# Substitutions in a nanobody against a helix-turn-helix regulator

The target is a helix-turn-helix transcriptional regulator from Bacillaceae.

Target sequence: MVHYEPSSFHLIREIKRMMTEKEYYFLLRRKKKITHIEIAKHIGCSQSLISRYERGNSDMSKIKIEKYRSYIDQK

Starting nanobody, numbered sequentially along the chain: QVQLVESGGGLVQPGGSLRLSCAASGFTEGLFTMSWVRQAPGEGFEWVSSINMNGRTRDGDSAKGRFTTSRDDAKNTLYLQMSNLQPEDTGVYYCATALIADGNFLYISWGQGTQVTVSS

This is the structural model for those sequences.
Amino acid sequence: MVHYEPSSFHLIREIKRMMTEKEYYFLLRRKKKITHIEIAKHIGCSQSLISRYERGNSDMSKIKIEKYRSYIDQK
Amino acid sequence: QVQLVESGGGLVQPGGSLRLSCAASGFTEGLFTMSWVRQAPGEGFEWVSSINMNGRTRDGDSAKGRFTTSRDDAKNTLYLQMSNLQPEDTGVYYCATALIADGNFLYISWGQGTQVTVSS
Repeated sequence: MVHYEPSSFHLIREIKRMMTEKEYYFLLRRKKKITHIEIAKHIGCSQSLISRYERGNSDMSKIKIEKYRSYIDQK
Repeated sequence: QVQLVESGGGLVQPGGSLRLSCAASGFTEGLFTMSWVRQAPGEGFEWVSSINMNGRTRDGDSAKGRFTTSRDDAKNTLYLQMSNLQPEDTGVYYCATALIADGNFLYISWGQGTQVTVSS
């Protein structure tokens, strides 16, 4: 069930201010049930790189981030 | 699926301290940005604080200087350490997180809340 209250738009705004685009795409990947294996295969990298990137333990090249985000958006 | 359960509320005297906990379950890949929100009787919701995946916090006006938000990712638990509590801090305290609905809209998932009462 989707919880969306008009009185909570201020709360969504404050939460969004703390969320990075990285967190948003992490949530969206999960929502769409895209596995680390699936997206790593598409990008041409290891699933551990995807996992470390999402956790903030490693960075990815700008090109890999664009492919990651584009893949999630299109699915 | 995702569940949030707050605890640690109670009756405390002005100037006192409490530590609230929020146990999160159903998160297969860890916690994202988590927030504390409160509601006094008959009033709207007030954002208290947020903490992101990296442990960076942002505090609302009511929390600055008095409340500390932290997380323990190994236990999937969010904490709110409250100090120097005053009667105006009385209310139900909720743990909240954003989820994504169909159509890619963010929505807020809430716990049941824990009552904090600050009274002489």

All structures and binding effects described here are computed predictions, not measurements.

## Mutant 1

What happens when the binder changes threonine 57 to isoleucine in CDR2 and alanine 101 to proline in CDR3?

Result: It ranks about the same, so the starting design remains the running best. Pro101 gains packing against target Tyr24 and Leu27 and a backbone hydrogen bond to Lys31. Binder Ile100 and Ile108 lose some packing, perhaps offsetting that gain.

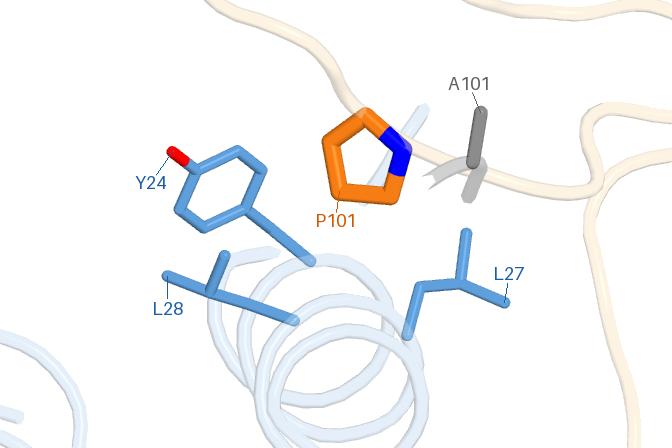
Alanine 101 (gray) to proline (orange) near target Tyr24, Leu27 and Leu28 (blue), with the old binder overlaid on the new pose. Throughout, dashed lines are the polar contacts of just the one model drawn; some don't hold up in repeat predictions, and the text doesn't count them.

## Mutant 2

How does glutamate 29 to aspartate in CDR1 fare alongside arginine 58 to isoleucine in CDR2?

Result: The mutant is a poorer predicted binder. The shorter Asp29 trades a salt bridge with target Arg29 for one with Arg30 and loses Phe26. Ile58 keeps target Met18 and removes a like charge near Arg17. Either substitution could be responsible.

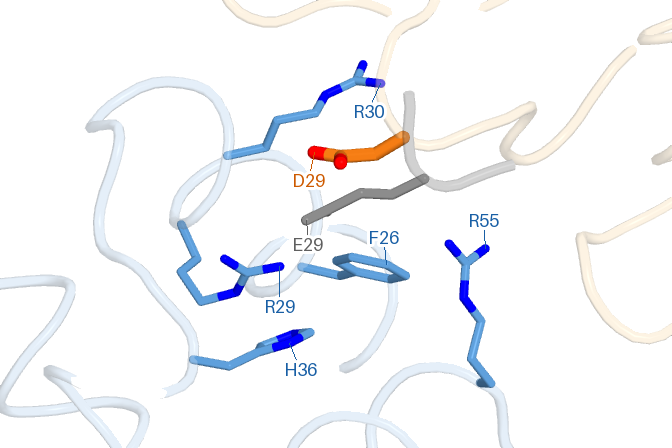
Glutamate 29 to aspartate near target Phe26, Arg29 and Arg30.

## Mutant 3

What about phenylalanine 32 to histidine and threonine 33 to tyrosine, both in CDR1?

Result: The pair ranks far lower. Originally, Phe32 rests against target Phe26, Leu27 and Arg30, while Thr33 hydrogen-bonds to target Glu23. The mutant cannot be placed reliably, so disruption of this patch is only an inference.

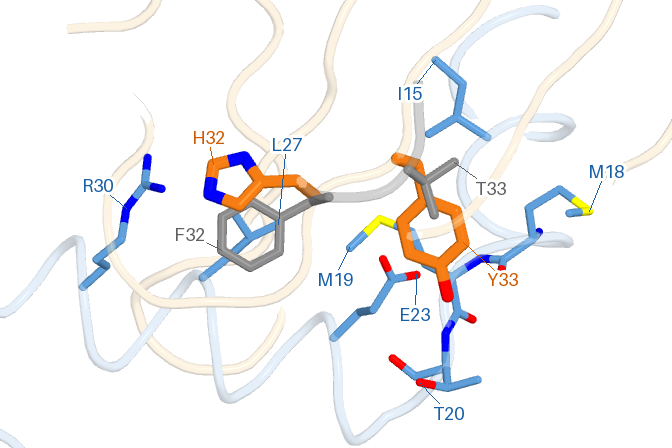
Phenylalanine 32 to histidine and threonine 33 to tyrosine, overlaid on the earlier pose near target Glu23 and Leu27.

## Mutant 4

What does arginine 58 to lysine do alone?

Result: The mutant is expected to be a weaker binder. Both side chains lie against target Met18 and bring positive charge near Arg17, so the contacts do not explain the difference.

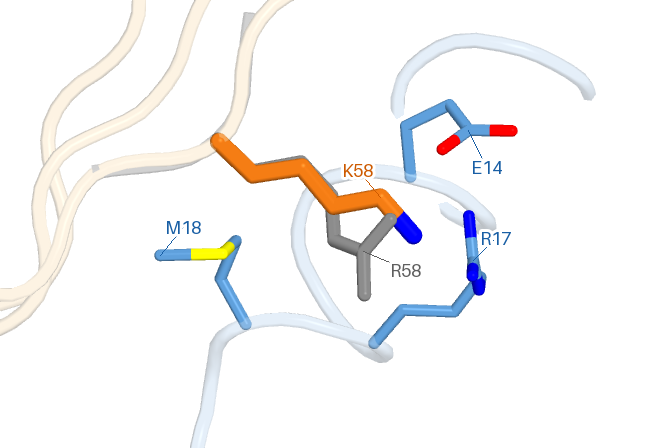
Arginine 58 to lysine near target Glu14, Arg17 and Met18.

## Mutant 5

How does alanine 101 to glutamate fare?

Result: It ranks lower. Like alanine, Glu101 only grazes target Lys31, and it forms no salt bridge. The contacts offer no clear cause.

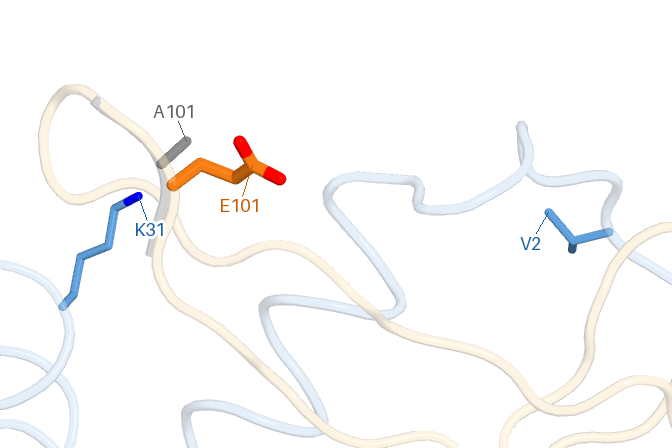
Alanine 101 to glutamate near target Val2 and Lys31.

## Mutant 6

What follows from arginine 56 to glycine in CDR2 and tyrosine 107 to arginine in CDR3?

Result: This is a poorer predicted binder. Before and after, position 56 merely brushes target Met18 and position 107 has no lasting contact, leaving the decline unexplained.

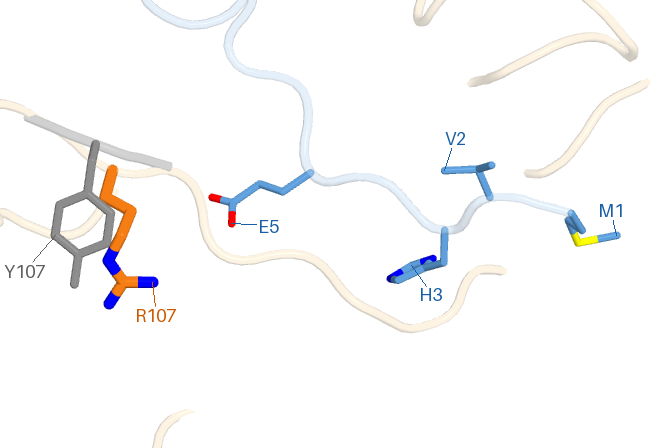
Tyrosine 107 to arginine, with target Val2, His3 and Glu5.

## Mutant 7

What if CDR1 changes threonine 28 to proline and phenylalanine 32 to valine?

Result: The mutant ranks higher and becomes the running best. In a shifted pose, Val32 keeps target Phe26 and Leu27, gives up Arg30, and adds Met19 and Glu23. Binder Glu29 gains contacts, while Ser35 and Asn52 lose some. A compact hydrophobic residue may fit this helical surface better, though Pro28 could contribute despite hardly touching the target.

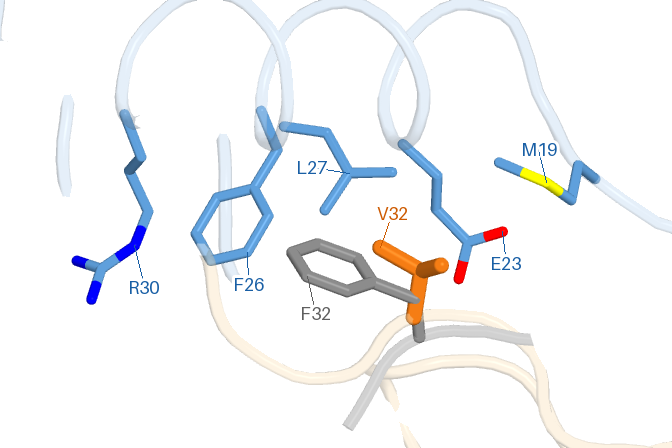
Phenylalanine 32 to valine among target Met19, Glu23, Phe26 and Leu27.

## Mutant 8

How does valine 32 to proline fare with isoleucine 100 to lysine in CDR3?

Result: The mutant is a far poorer predicted binder, with no dependable pose. In the running best, Ile100 nestles against target Tyr24, Leu27, Leu28 and Lys31. Lysine may be unwelcome among these hydrophobic and positive residues, and proline may distort CDR1.

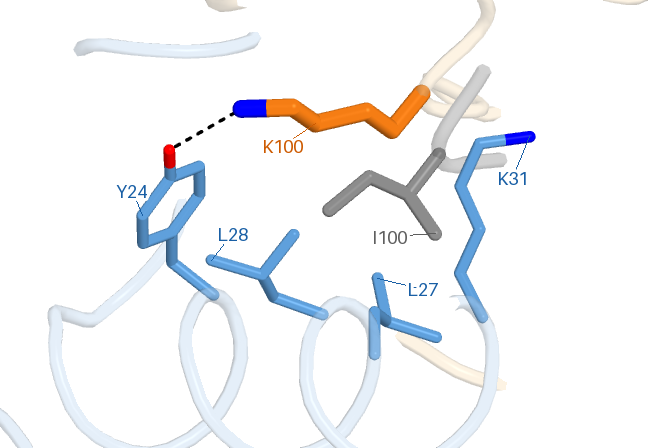
Isoleucine 100 to lysine near target Tyr24, Leu27, Leu28 and Lys31.

## Mutant 9

What about asparagine 54 to phenylalanine in CDR2 with isoleucine 100 to threonine?

Result: It ranks far lower. Phe54 gains packing against target Lys22, but the smaller, polar Thr100 retains only target Lys31. Losing hydrophobic contact with target Tyr24, Leu27 and Leu28 is a plausible cause, though not an isolated one.

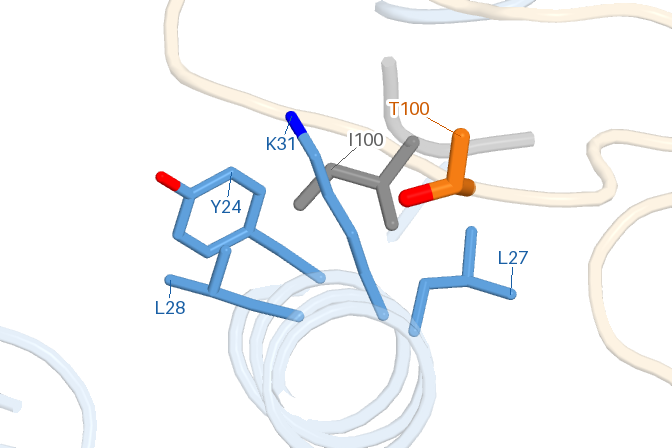
Isoleucine 100 to threonine near target Tyr24, Leu27, Leu28 and Lys31.

## Mutant 10

What comes of serine 35 to proline in CDR1 and leucine 106 to valine in CDR3?

Result: Predicted binding is about unchanged, and neither substitution is kept. Pro35 sits more snugly against target Ile15, while Val106 preserves leucine's contacts with target Lys16, Met19 and Tyr24. Packing lost elsewhere may cancel the gains.

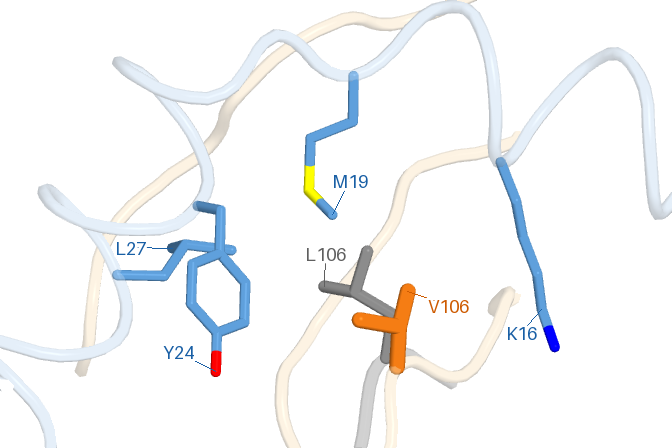
Leucine 106 to valine near target Lys16, Met19 and Tyr24.

## Mutant 11

And serine 35 to proline alone?

Result: It ranks about level and is not kept. Proline again meets target Ile15, but binder Ser50 and Arg58 lose their packing against target Met18, suggesting an even trade.

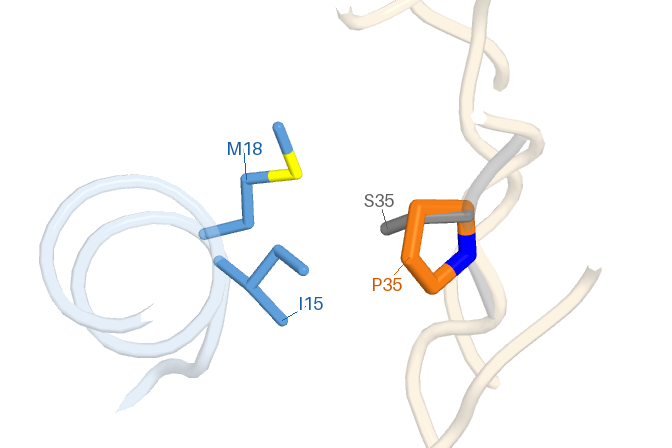
Serine 35 to proline near target Ile15 and Met18.

## Mutant 12

What if CDR2 changes methionine 53 to aspartate and arginine 58 to glutamine?

Result: A weaker binder is expected. Met53 lies against target Glu23 and Phe26. Asp53 instead hydrogen-bonds to target Thr20 and puts negative charge near Glu23, which may repel it. The pose shifts, and Gln58, though still against target Met18, may share the cost.

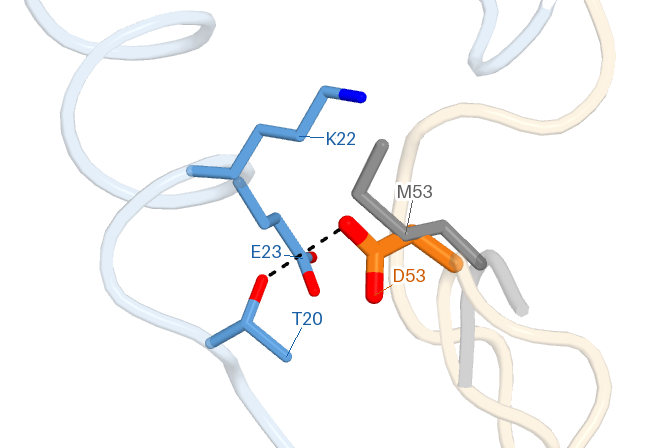
Methionine 53 to aspartate near target Thr20 and Glu23, with the old binder overlaid on the new pose.

## Mutant 13

How about methionine 53 to valine with asparagine 54 to arginine?

Result: The pair ranks lower. The pose shifts, Val53 only skims target Glu23, and Arg54 finds no stable partner. Valine is hydrophobic but may lack methionine's reach.

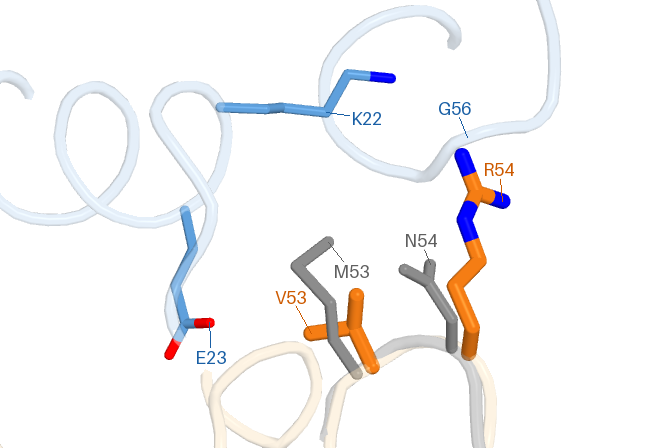
Methionine 53 to valine and asparagine 54 to arginine near target Lys22 and Glu23, with the old binder overlaid on the new pose.

## Mutant 14

What does alanine 98 to leucine do in CDR3?

Result: The mutant is a better predicted binder and becomes the running best. Alanine reaches only target Met19, whereas leucine also meets Ile12, Ile15 and Lys16 as the pose adjusts. The larger side chain probably fills space against this mostly hydrophobic helix face.

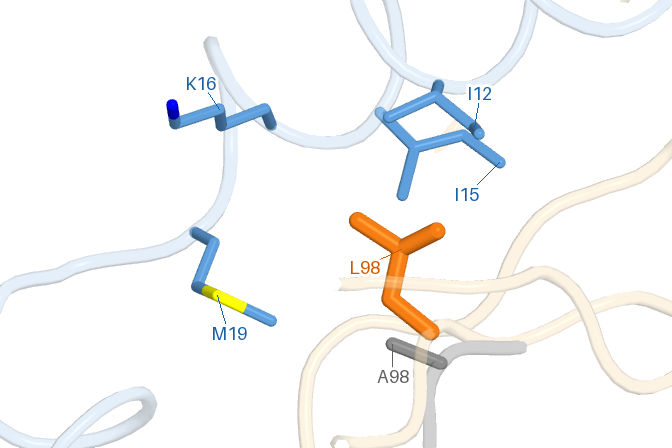
Alanine 98 to leucine among target Ile12, Ile15, Lys16 and Met19.

## Mutant 15

What does serine 50 to isoleucine do in CDR2?

Result: It ranks lower. Ile50 adds target Glu14 and Ile15 to the existing Met18 contact, while binder Val32 loses target Glu23. The extra bulk may unsettle the surrounding fit despite touching more of the target.

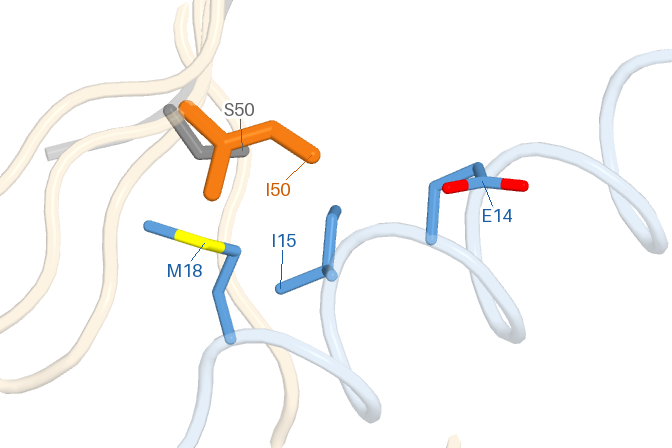
Serine 50 to isoleucine near target Glu14, Ile15 and Met18.

## Mutant 16

How does leucine 106 to glycine fare?

Result: The mutant is expected to be a far weaker binder. Packing against target Lys16 disappears, as does binder Asp102's salt bridge to target Lys31. Since valine is tolerated in mutant 10, a hydrophobic side chain here may help hold CDR3 in place.

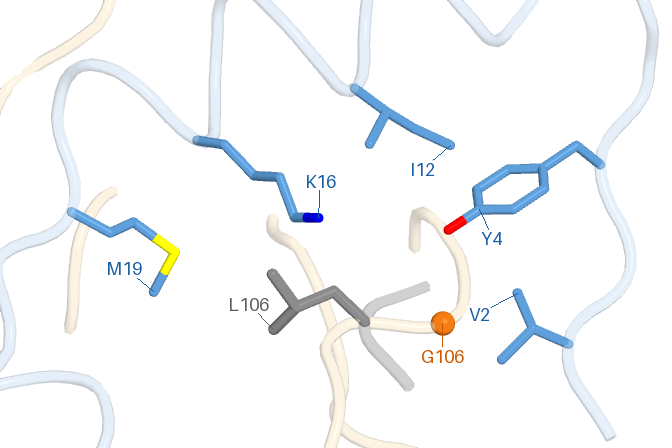
Leucine 106 to glycine near target Tyr4, Lys16 and Met19.

## Mutant 17

What if CDR3 combines isoleucine 100 to threonine with isoleucine 108 to tyrosine?

Result: It ranks far lower. Thr100 only grazes target Leu27 and Lys31, Tyr108 loses target Leu11, and binder Leu98 loses target Ile12 and Lys16. This again suggests that Ile100 matters, although it is never changed alone.

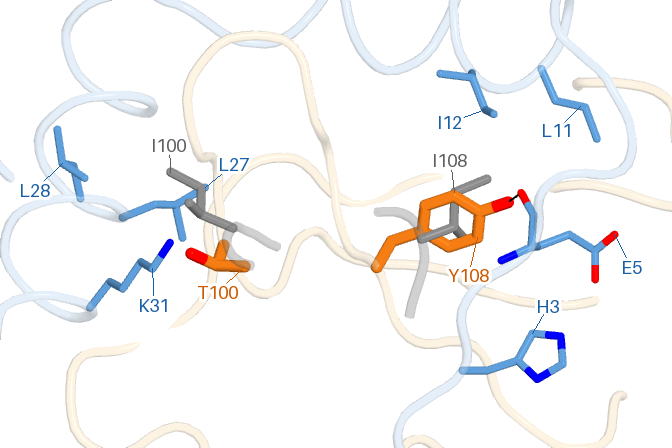
Isoleucine 100 to threonine and isoleucine 108 to tyrosine, with target Leu11, Ile12, Leu27 and Lys31.

## The final design

Mutant 14 is the overall best and a far better predicted binder than the start. It carries threonine 28 to proline, phenylalanine 32 to valine and alanine 98 to leucine, and its interface is modelled with confidence.

Final sequence: QVQLVESGGGLVQPGGSLRLSCAASGFPEGLVTMSWVRQAPGEGFEWVSSINMNGRTRDGDSAKGRFTTSRDDAKNTLYLQMSNLQPEDTGVYYCATLLIADGNFLYISWGQGTQVTVSS

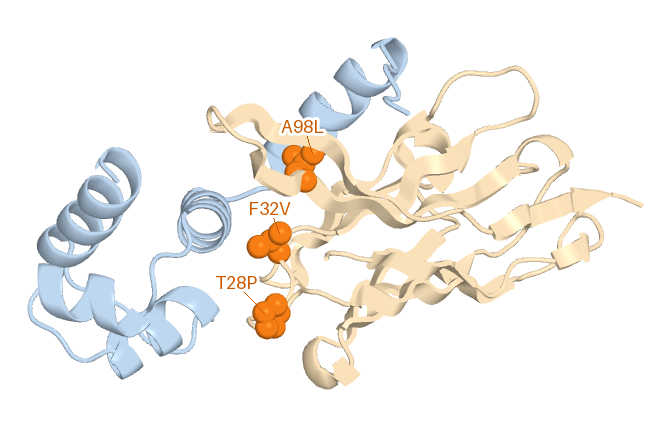
The final complex, with the target pale blue, the binder pale orange and the substituted side chains as orange spheres.

## What does this target want from a binder?

The predictions favor hydrophobic side chains covering two helical surfaces. Binder Leu98 and Ile108, with framework Val37, Phe45 and Trp110, cover the patch around target Leu11, Ile12 and Ile15. Binder Val32 and Ile100 cover target Tyr24, Phe26, Leu27 and Leu28. Single substitutions give the clearest support for leucine at binder position 98, a hydrophobic side chain at 106, small serine at 50 and arginine at 58.

Around that core, the favored design pairs binder Glu29, Arg58 and Asp102 with target Arg29, Glu14 and Lys31, respectively, in salt bridges. Binder Thr33 hydrogen-bonds to target Glu23, and the long binder Met53 lies against it.

The predictions disfavor glycine at binder position 106, isoleucine at 50, lysine at 58 and glutamate at 101. Paired substitutions also caution, less conclusively, against polar residues at 100, shorter ones at 29 or 53, histidine or proline at 32, and tyrosine at 33 or 108.